Our target is a HIT domain-containing protein from Leptospira.

Target sequence: MRHCEEEKKLKGYLYIEPRSHWTSYRDWTQDSFSDFGKALEFATKWIYKNHAPIKVYTVTVSEMVPHMHFHLIPRYSDDLKGIDYIRLALQGKLPEQNYILDL

Starting nanobody, numbered sequentially along the chain: QVQLQESGGGLVQAGGSLRLSCAASGTIFSNLGRGWYRQAPGKERELVAGISSSGRTEYADSVKGRFTISRDNAKNTVYLQMNSLKPEDTAVYYCAVIAIVGRFWVRPYPYWGQGTQVTVSS

Here is the predicted structure of the unmutated complex.
Amino acid sequence: MRHCEEEKKLKGYLYIEPRSHWTSYRDWTQDSFSDFGKALEFATKWIYKNHAPIKVYTVTVSEMVPHMHFHLIPRYSDDLKGIDYIRLALQGKLPEQNYILDL
Amino acid sequence: QVQLQESGGGLVQAGGSLRLSCAASGTIFSNLGRGWYRQAPGKERELVAGISSSGRTEYADSVKGRFTISRDNAKNTVYLQMNSLKPEDTAVYYCAVIAIVGRFWVRPYPYWGQGTQVTVSS
């Protein structure tokens, strides 16, 4: 019953997650924090180079899925407060002009 | 643009083997790797295996020694060879574009395609 091939995708939206199952920063090693910095640098620079957003938000909540994960949310318009933009982006409900169908 | 097509799932007896395929069309992700995720009913989607653009591979502990990820650059296709399958491997398997950066995966969000169902009977 699922129809997912036509679902809209916000261009440049990336996801960073640990390869191990971590639920808290307490579980991270110093090397893991260093690697996260490298991942964030790679992802952020890639988004700006390829999609030129106004800015990129980094968001983690991880309440529904306790496995830690980080959303990198590119912003392409300034007609919403940042928190409202983030909420709509997480829900897949931004206005259509902010979405594309492919990655 | 780029689309990913998963295939190769099916029903197999415990101890058996399957090979999943992830074909990419388009050009934008030629410098990125691919990864496989799986989700069993009622469980969280989990990382299974990844292969970087340079061919470096990584595996979840639960599948090391049994699963092998590989790529055919001419076909822009990534494969997951699954051997010694167990009922616990039953899940929908999803392909995604990824980058491997140390202990982290970077991938596009939000989306999972339809995936390919793998069912392992005892």
């Amino acid at each position: 019953m699922r129809h997912c091939e036509e679902e809209k995708k916000l261009k440049g939206y990336l996801y960073i997650e640990p390869r191990s199952h971590w639920t808290s920063y307490r579980d991270w090693t110093q090397d893991s924090f260093s690697d996260f910095g490298k991942a964030l640098e790679f992802a952020t620079k890639w988004i700006y180079k390829n999609h030129a957003p106004i800015k990129v938000y980094t968001v983690t909540v991880s309440e529904m899925v306790p496995h830690m994960h980080f959303h990198l949310i590119p912003r392409y318009s300034d007609d919403l407060k940042g928190i409202d933009y983030i909420r709509l982006a997480l829900q897949g409900k931004l206005p259509e002009q902010n979405y594309i169908l492919d990655l | 643009q780029v689309q990913l097509q998963e295939s190769g799932g099916g029903l197999v007896q415990a101890g058996g083997s399957l090979r999943l395929s992830c074909a990419a069309s388009g050009t934008i992700f030629s410098n990125l790797g691919r990864g496989w995720y799986r989700q069993a009913p009622g469980k969280e989607r989990e990382l299974v295996a990844g292969i970087s653009s340079s061919g470096r591979t990584e595996y979840a502990d639960s599948v090391k020694g049994r699963f092998t990820i590989s790529r055919d650059n001419a076909k822009n296709t990534v494969y997951l060879q699954m051997n010694s399958l167990k009922p616990e491997d039953t899940a929908v398997y999803y392909c995604a574009v990824i980058a491997i950066v140390g202990r982290f995966w970077v991938r596009p969000y939000p989306y999972w395609g339809q995936g390919t169902q793998v069912t392992v009977s005892s």

Every structure and outcome we discuss is computed, and none has been measured in an experiment.

## Round 1: position 58

We begin in the binder's CDR2, with E to D at position 58. Here the edit raises predicted binding. Both side chains lie against target R19 and form a salt bridge with it. The shorter D may hold that charge in a better place, though the contacts don't settle the matter. We carry D58 forward.

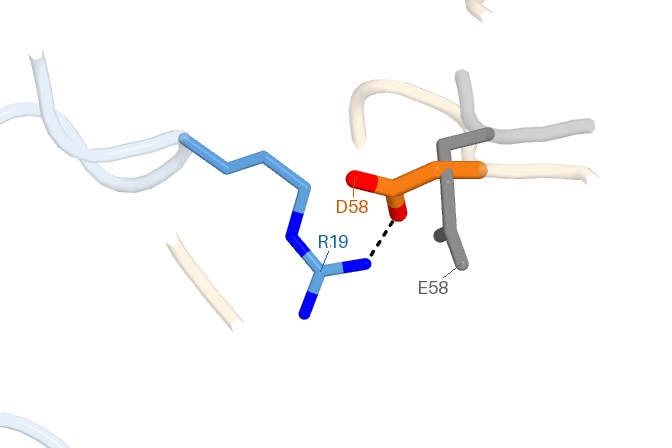
E to D at position 58 beside target R19, with the old side chain gray, the new one orange and the target blue. In every panel, a dashed line is a polar contact in that particular model; the discussion ignores those that don't recur across predictions.

## Round 2: position 104

In CDR3, we try F to H at position 104. Against the target, this variant is predicted to perform worse than the best design so far. F104 sits in a largely hydrophobic pocket that includes target I16, P18, W28 and F36. H keeps those neighbors and hydrogen bonds to the backbone of target S32 and F36, but those bonds may not repay the cost of burying a polar ring.

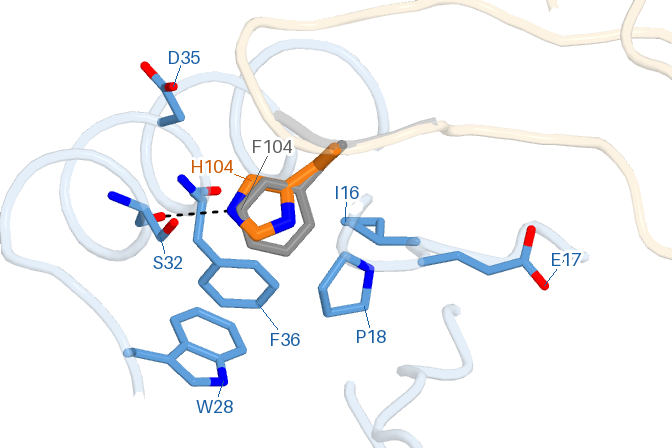
F to H at position 104, among target I16, P18, W28, S32 and F36.

## Round 3: position 104

Should the binder carry F to L at position 104, its affinity is expected to fall. L stays against target I16, P18 and F36 but no longer reaches W28 or S32. Being hydrophobic seems insufficient: the side chain probably also has to span the pocket.

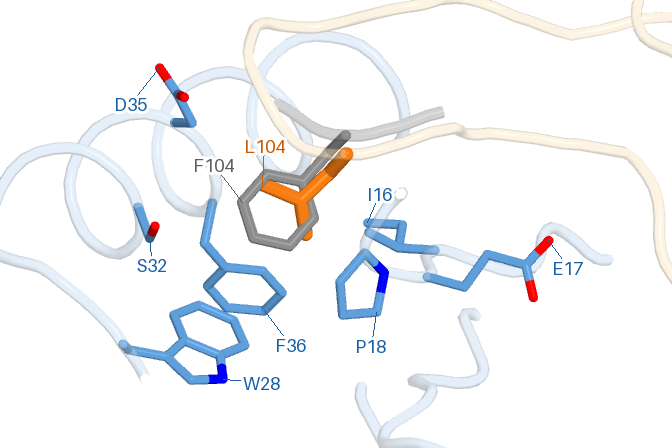
F to L at position 104, among target I16, P18, W28, S32 and F36.

## Round 4: positions 59 and 101

Combining Y to F at position 59 with V to T at position 101 gives a predicted loss of affinity. Either ring at 59, in CDR2, only grazes target R19. V101, in CDR3, rests on target K38, A39 and F42, while T keeps only A39. A hydroxyl may suit this helix face poorly, but we can't separate the two edits.

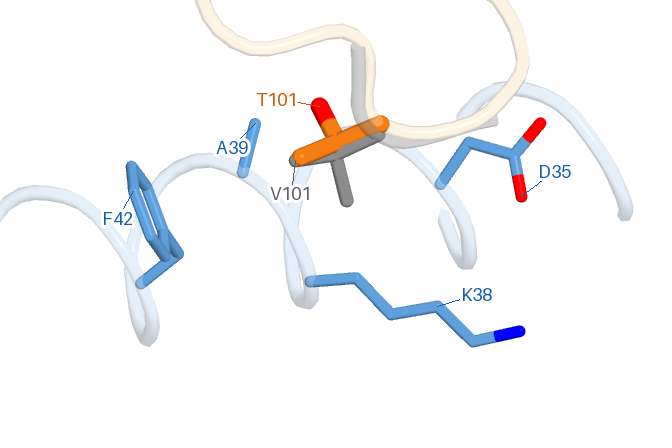
V to T at position 101, beside target K38, A39 and F42.

## Round 5: positions 59 and 105

Next come Y to R at position 59 and W to F at position 105. Here the pair lowers predicted binding. In CDR3, F105 preserves the backbone hydrogen bond to target E17 and adds contact with R19. Binder R59 finds no stable partner, and its positive charge may be unwelcome near target R19. Either edit could be responsible.

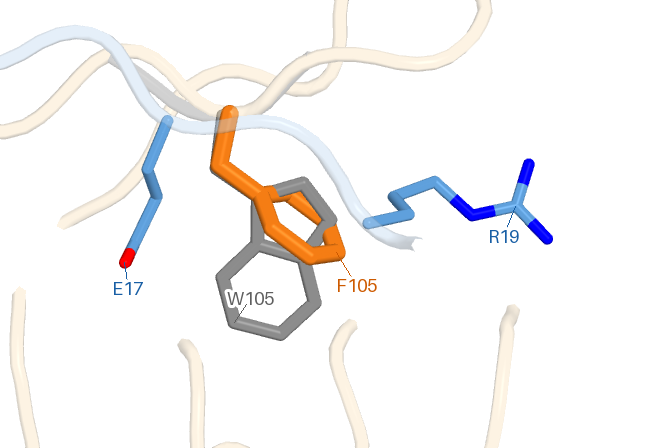
W to F at position 105, beside target E17 and R19.

## Round 6: positions 53 and 110

Now take S to R at position 53, in CDR2, and P to G at position 110, in CDR3. This variant is predicted to outperform the best design so far. R53 brushes target D102 and L103, where S had no lasting contact, and G110, like the proline, hardly meets the target.

Elsewhere, binder F104 gains target A39, and binder V106 gains target F42. Glycine's flexibility might let the loop settle, though neither edit is tested alone. We keep both.

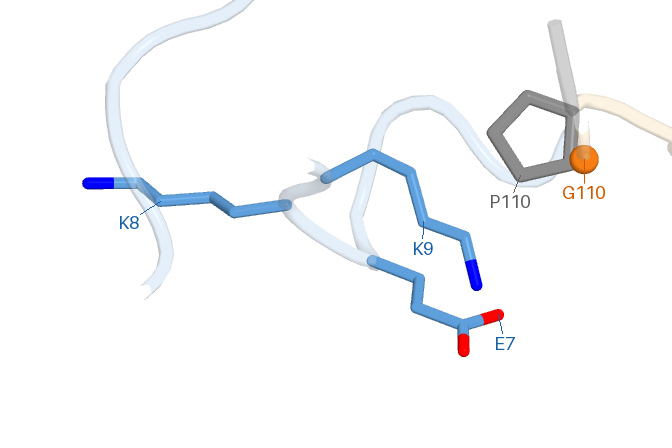
P to G at position 110, near target E7, K8 and K9.

## Round 7: positions 27 and 104

Should the binder carry T to K at position 27 and F to R at position 104, its predicted affinity falls steeply. In CDR1, K27 loses threonine's hydrogen bond to target D102. R104 is out of the pocket altogether, and binder R103 loses its bonds to target R19 and D31. A charge that cannot be buried is a likely cause, although K27 may contribute.

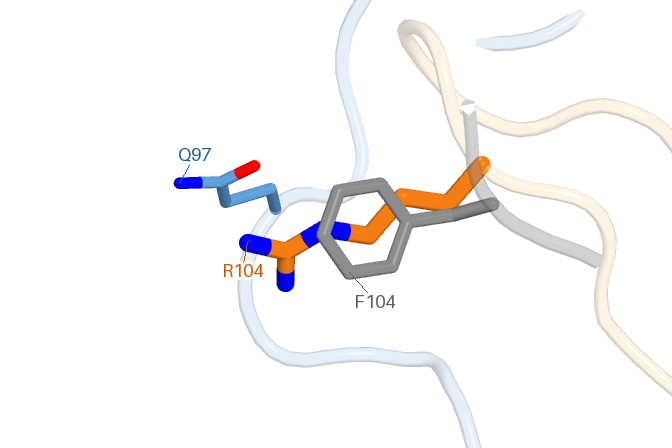
F to R at position 104, with target Q97 and the old binder laid onto the new pose.

## Round 8: positions 109 and 110

Within CDR3, Y to F at position 109 and G to I at position 110 bring a large predicted loss of affinity. Y109 makes a backbone hydrogen bond with target Y13 and lies against Y13, Y15 and H71. F109 holds none of this, I110 only skims target L103, and the pose shifts. Framework Y37 also loses target E17. Perhaps a branched side chain cannot follow the turn that glycine allows.

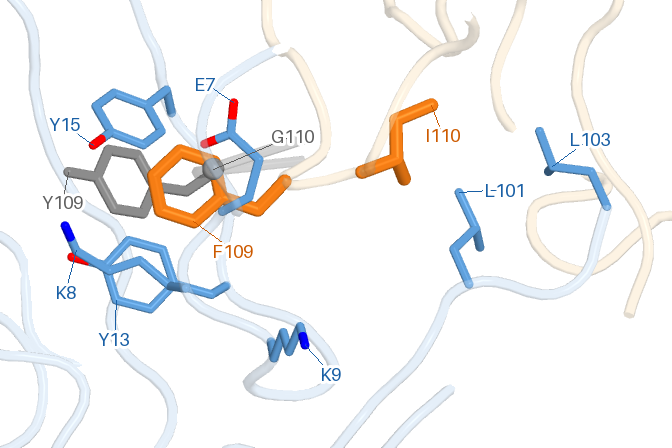
Y to F at position 109 and G to I at position 110, with target K9, Y13, Y15 and L103.

## Round 9: positions 29 and 104

We pair F to N at position 29 with F to M at position 104. Here the edits keep predicted binding about steady. In CDR1, N29 loosens the contact with target D102. M104 retains every pocket neighbor except target E17, including W28 and S32, which leucine missed. A long, flexible hydrophobic chain can apparently stand in for the ring. Neither edit is kept.

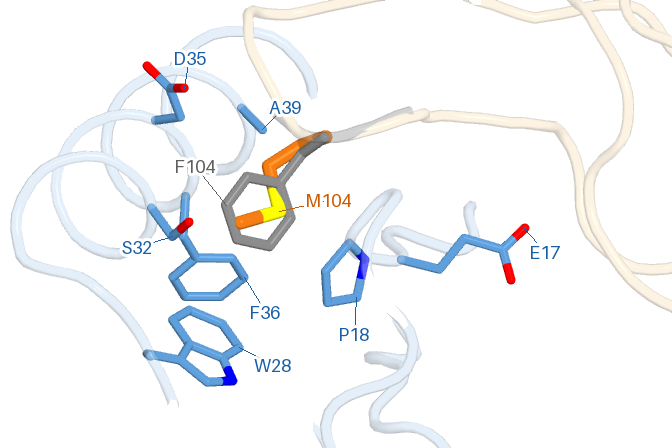
F to M at position 104, among target P18, W28, S32, F36 and A39.

## Round 10: position 101

The edit is V to W at position 101. Against the target, the variant is modelled as worse than the best design so far. W touches the same target residues, K38, A39 and F42, but the pose moves and binder R103 loses its salt bridge to target D31. The large ring seems to fit only by disturbing its neighbors.

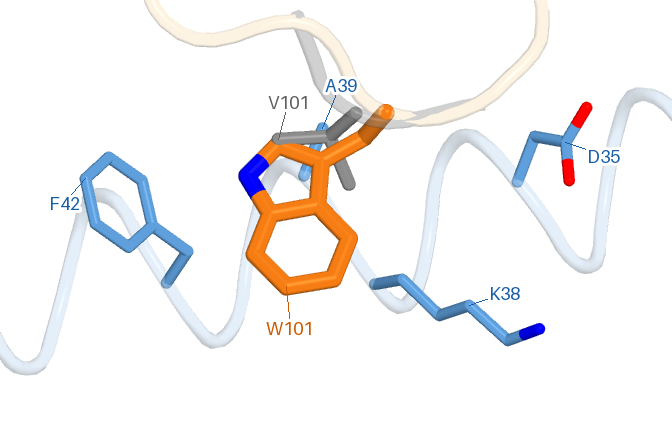
V to W at position 101, beside target K38, A39 and F42.

## Round 11: position 109

With Y to F at position 109 alone, affinity is expected to drop. Removing the hydroxyl costs the contact with target H71, while the backbone bond to Y13 and the packing against Y13 and Y15 survive. The loss is milder than in round 8, suggesting that I110 added to the damage there.

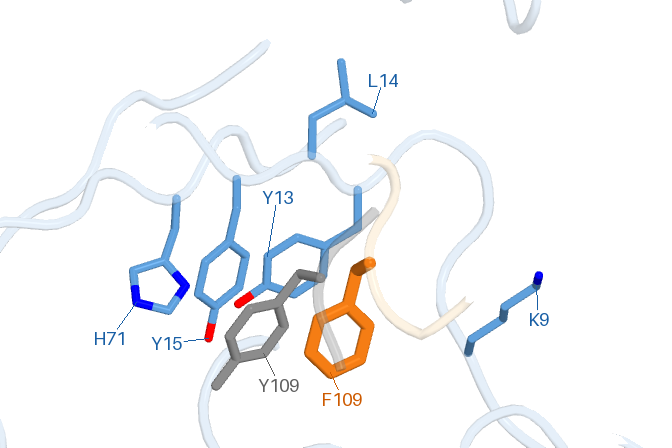
Y to F at position 109, beside target Y13, Y15 and H71.

## Round 12: position 109

The variant with Y to W at position 109 shows a predicted affinity loss. W keeps the backbone bond and all three of tyrosine's target partners, Y13, Y15 and H71. The contacts don't explain this result, and touching H71 is evidently not enough.

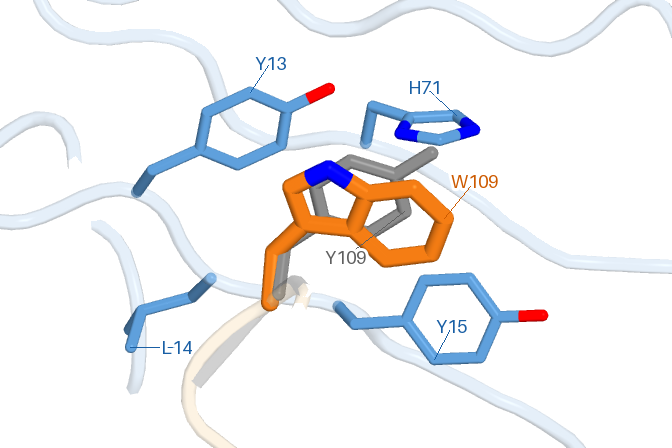
Y to W at position 109, beside target Y13, Y15 and H71.

## Round 13: positions 32 and 109

We now make L to F at position 32, in CDR1, and Y to A at position 109. Here the edits raise predicted binding. The pose shifts, and binder position 32 trades target D102 for F42 and W46, aromatic partners well suited to a phenyl ring.

A109 gives up target Y15 and H71, keeps the backbone bond to Y13, and tucks against E6 and K9. Binder R107 gains a salt bridge to target E6. Either edit, or their combination, could drive the gain, and both go forward.

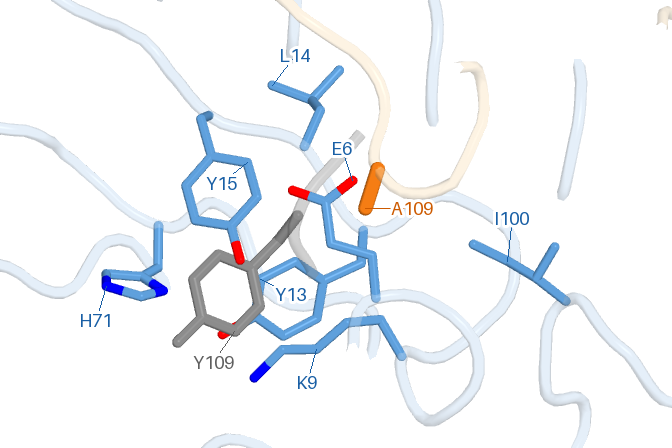
Y to A at position 109, with target E6, K9, Y13, Y15 and H71.

## Round 14: positions 58 and 107

Consider D to N at position 58 with R to T at position 107. This variant is predicted to fare worse than the best design so far. N58 replaces the salt bridge to target R19 with a hydrogen bond. In CDR3, T107 keeps its backbone bond to target Y15 but loses the packing there and the salt bridge to E6. Framework Y37 also loses its hydrogen bond to target E17. Weaker charge pairing is a plausible cause.

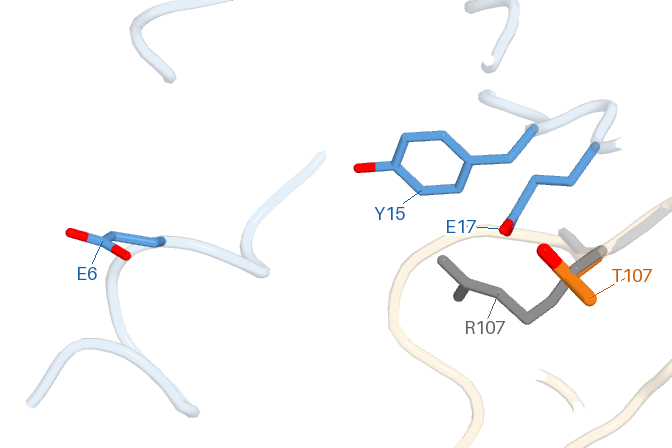
R to T at position 107, beside target E6, Y15 and E17.

## Round 15: positions 32 and 101

Should the binder carry F to Y at position 32 and V to Y at position 101, its computed affinity falls. Both positions keep their partners, and Y32 even adds a hydrogen bond to target W46. But binder N31 loses target F42, and binder R103 loses its bridge to target D31. That broken bridge echoes round 10, so bulk at 101 is a reasonable suspect.

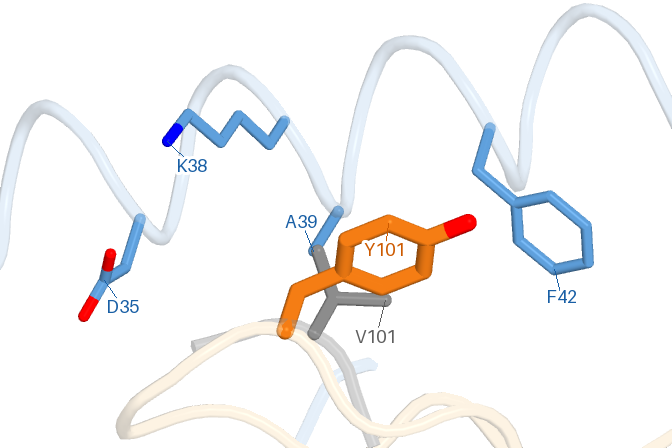
V to Y at position 101, beside target K38, A39 and F42.

## Round 16: positions 32 and 101

Together, F to S at position 32 and V to P at position 101 yield a predicted loss of affinity. The small serine loses target F42 and W46, proline holds only target A39, and the pose shifts. Binder F29 and N31 also leave those aromatic rings. Both edits probably strip useful nonpolar contact from this helix.

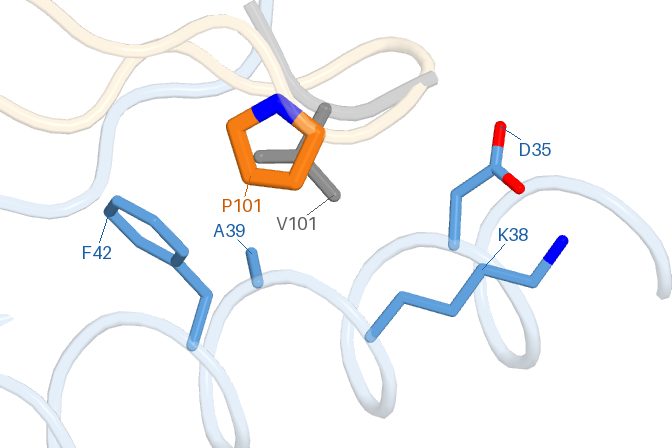
V to P at position 101, beside target K38, A39 and F42.

## Round 17: position 101

Here V to I at position 101 leaves predicted binding roughly unchanged. Isoleucine, branched and hydrophobic like valine, covers the same target K38, A39 and F42. One extra carbon appears to be tolerated without offering any advantage, so V101 stays.

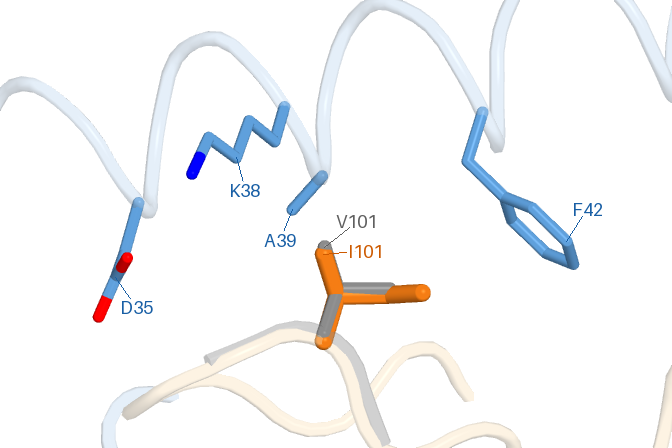
V to I at position 101, beside target K38, A39 and F42.

## Round 18: position 107

With R to K at position 107, the variant is predicted to perform on par with the best design so far. K keeps the backbone bond to target Y15 but loses the packing there and the E6 salt bridge, just as T did. Those side chain contacts therefore look dispensable, and round 14 may instead reflect N58 or the missing positive charge at 107. We retain R107.

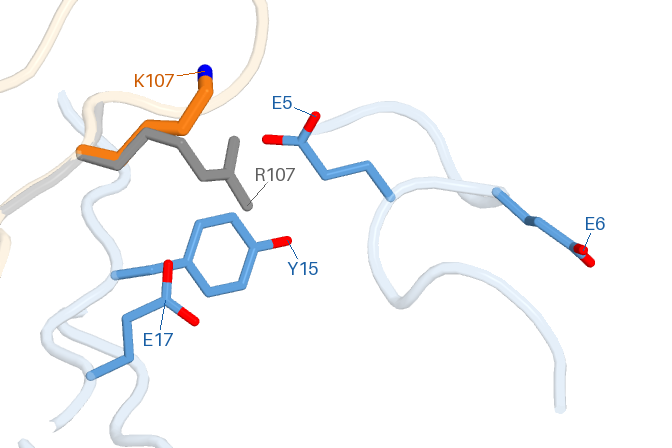
R to K at position 107, beside target E5, E6, Y15 and E17.

## Round 19: position 59

Should the binder carry Y to D at position 59, its affinity is expected to hold about steady. Both residues make only glancing contact with target R19, and the new negative charge forms no salt bridge. Y59 remains.

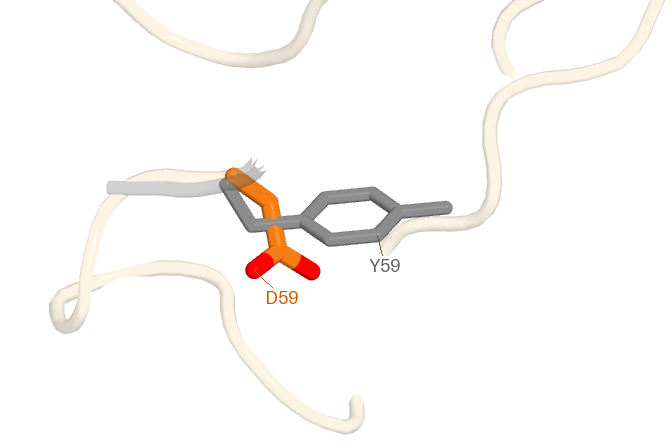
Y to D at position 59, with no target residue close enough to be drawn.

## What this target wants

The best design overall comes from round 13. It carries L to F at position 32, S to R at position 53, E to D at position 58, Y to A at position 109 and P to G at position 110. It is predicted to bind far better than the start, with a confidently modelled interface.

Final sequence: QVQLQESGGGLVQAGGSLRLSCAASGTIFSNFGRGWYRQAPGKERELVAGISRSGRTDYADSVKGRFTISRDNAKNTVYLQMNSLKPEDTAVYYCAVIAIVGRFWVRPAGYWGQGTQVTVSS

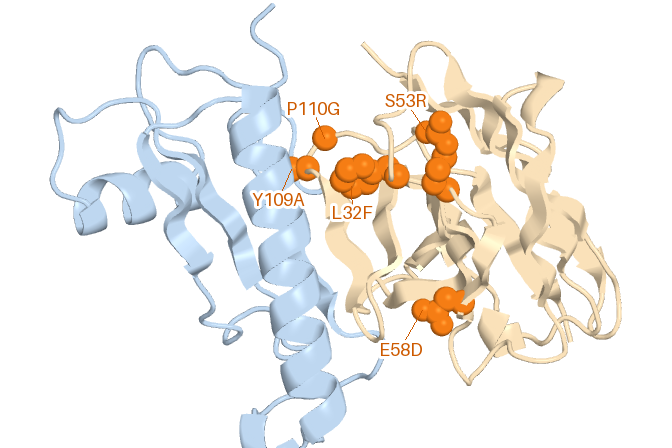
The whole final complex, with the target pale blue, the binder pale orange and the side chains that differ from the start as orange spheres.

The predictions favor a CDR3 whose backbone, at positions 103, 105, 107 and 109, pairs with target R19, E17, Y15 and Y13. Position 104 needs a hydrophobic side chain that spans the pocket to target W28: F, or apparently M. Position 101 prefers compact V or I against target K38, A39 and F42, while binder F32 covers target F42 and W46.

Around this core, the favored design pairs binder D58 with target R19 and binder R103 with target D31 and D35, and accepts R or K at 107. Small residues suit 109 and 110, though each arrived with a partner edit.

The predictions argue against polar, charged or shorter side chains at 104 and large rings at 101. With less certainty, since these edits came in pairs, they also disfavor T or P at 101, S at 32, I at 110, and neutralizing 58 and 107 together.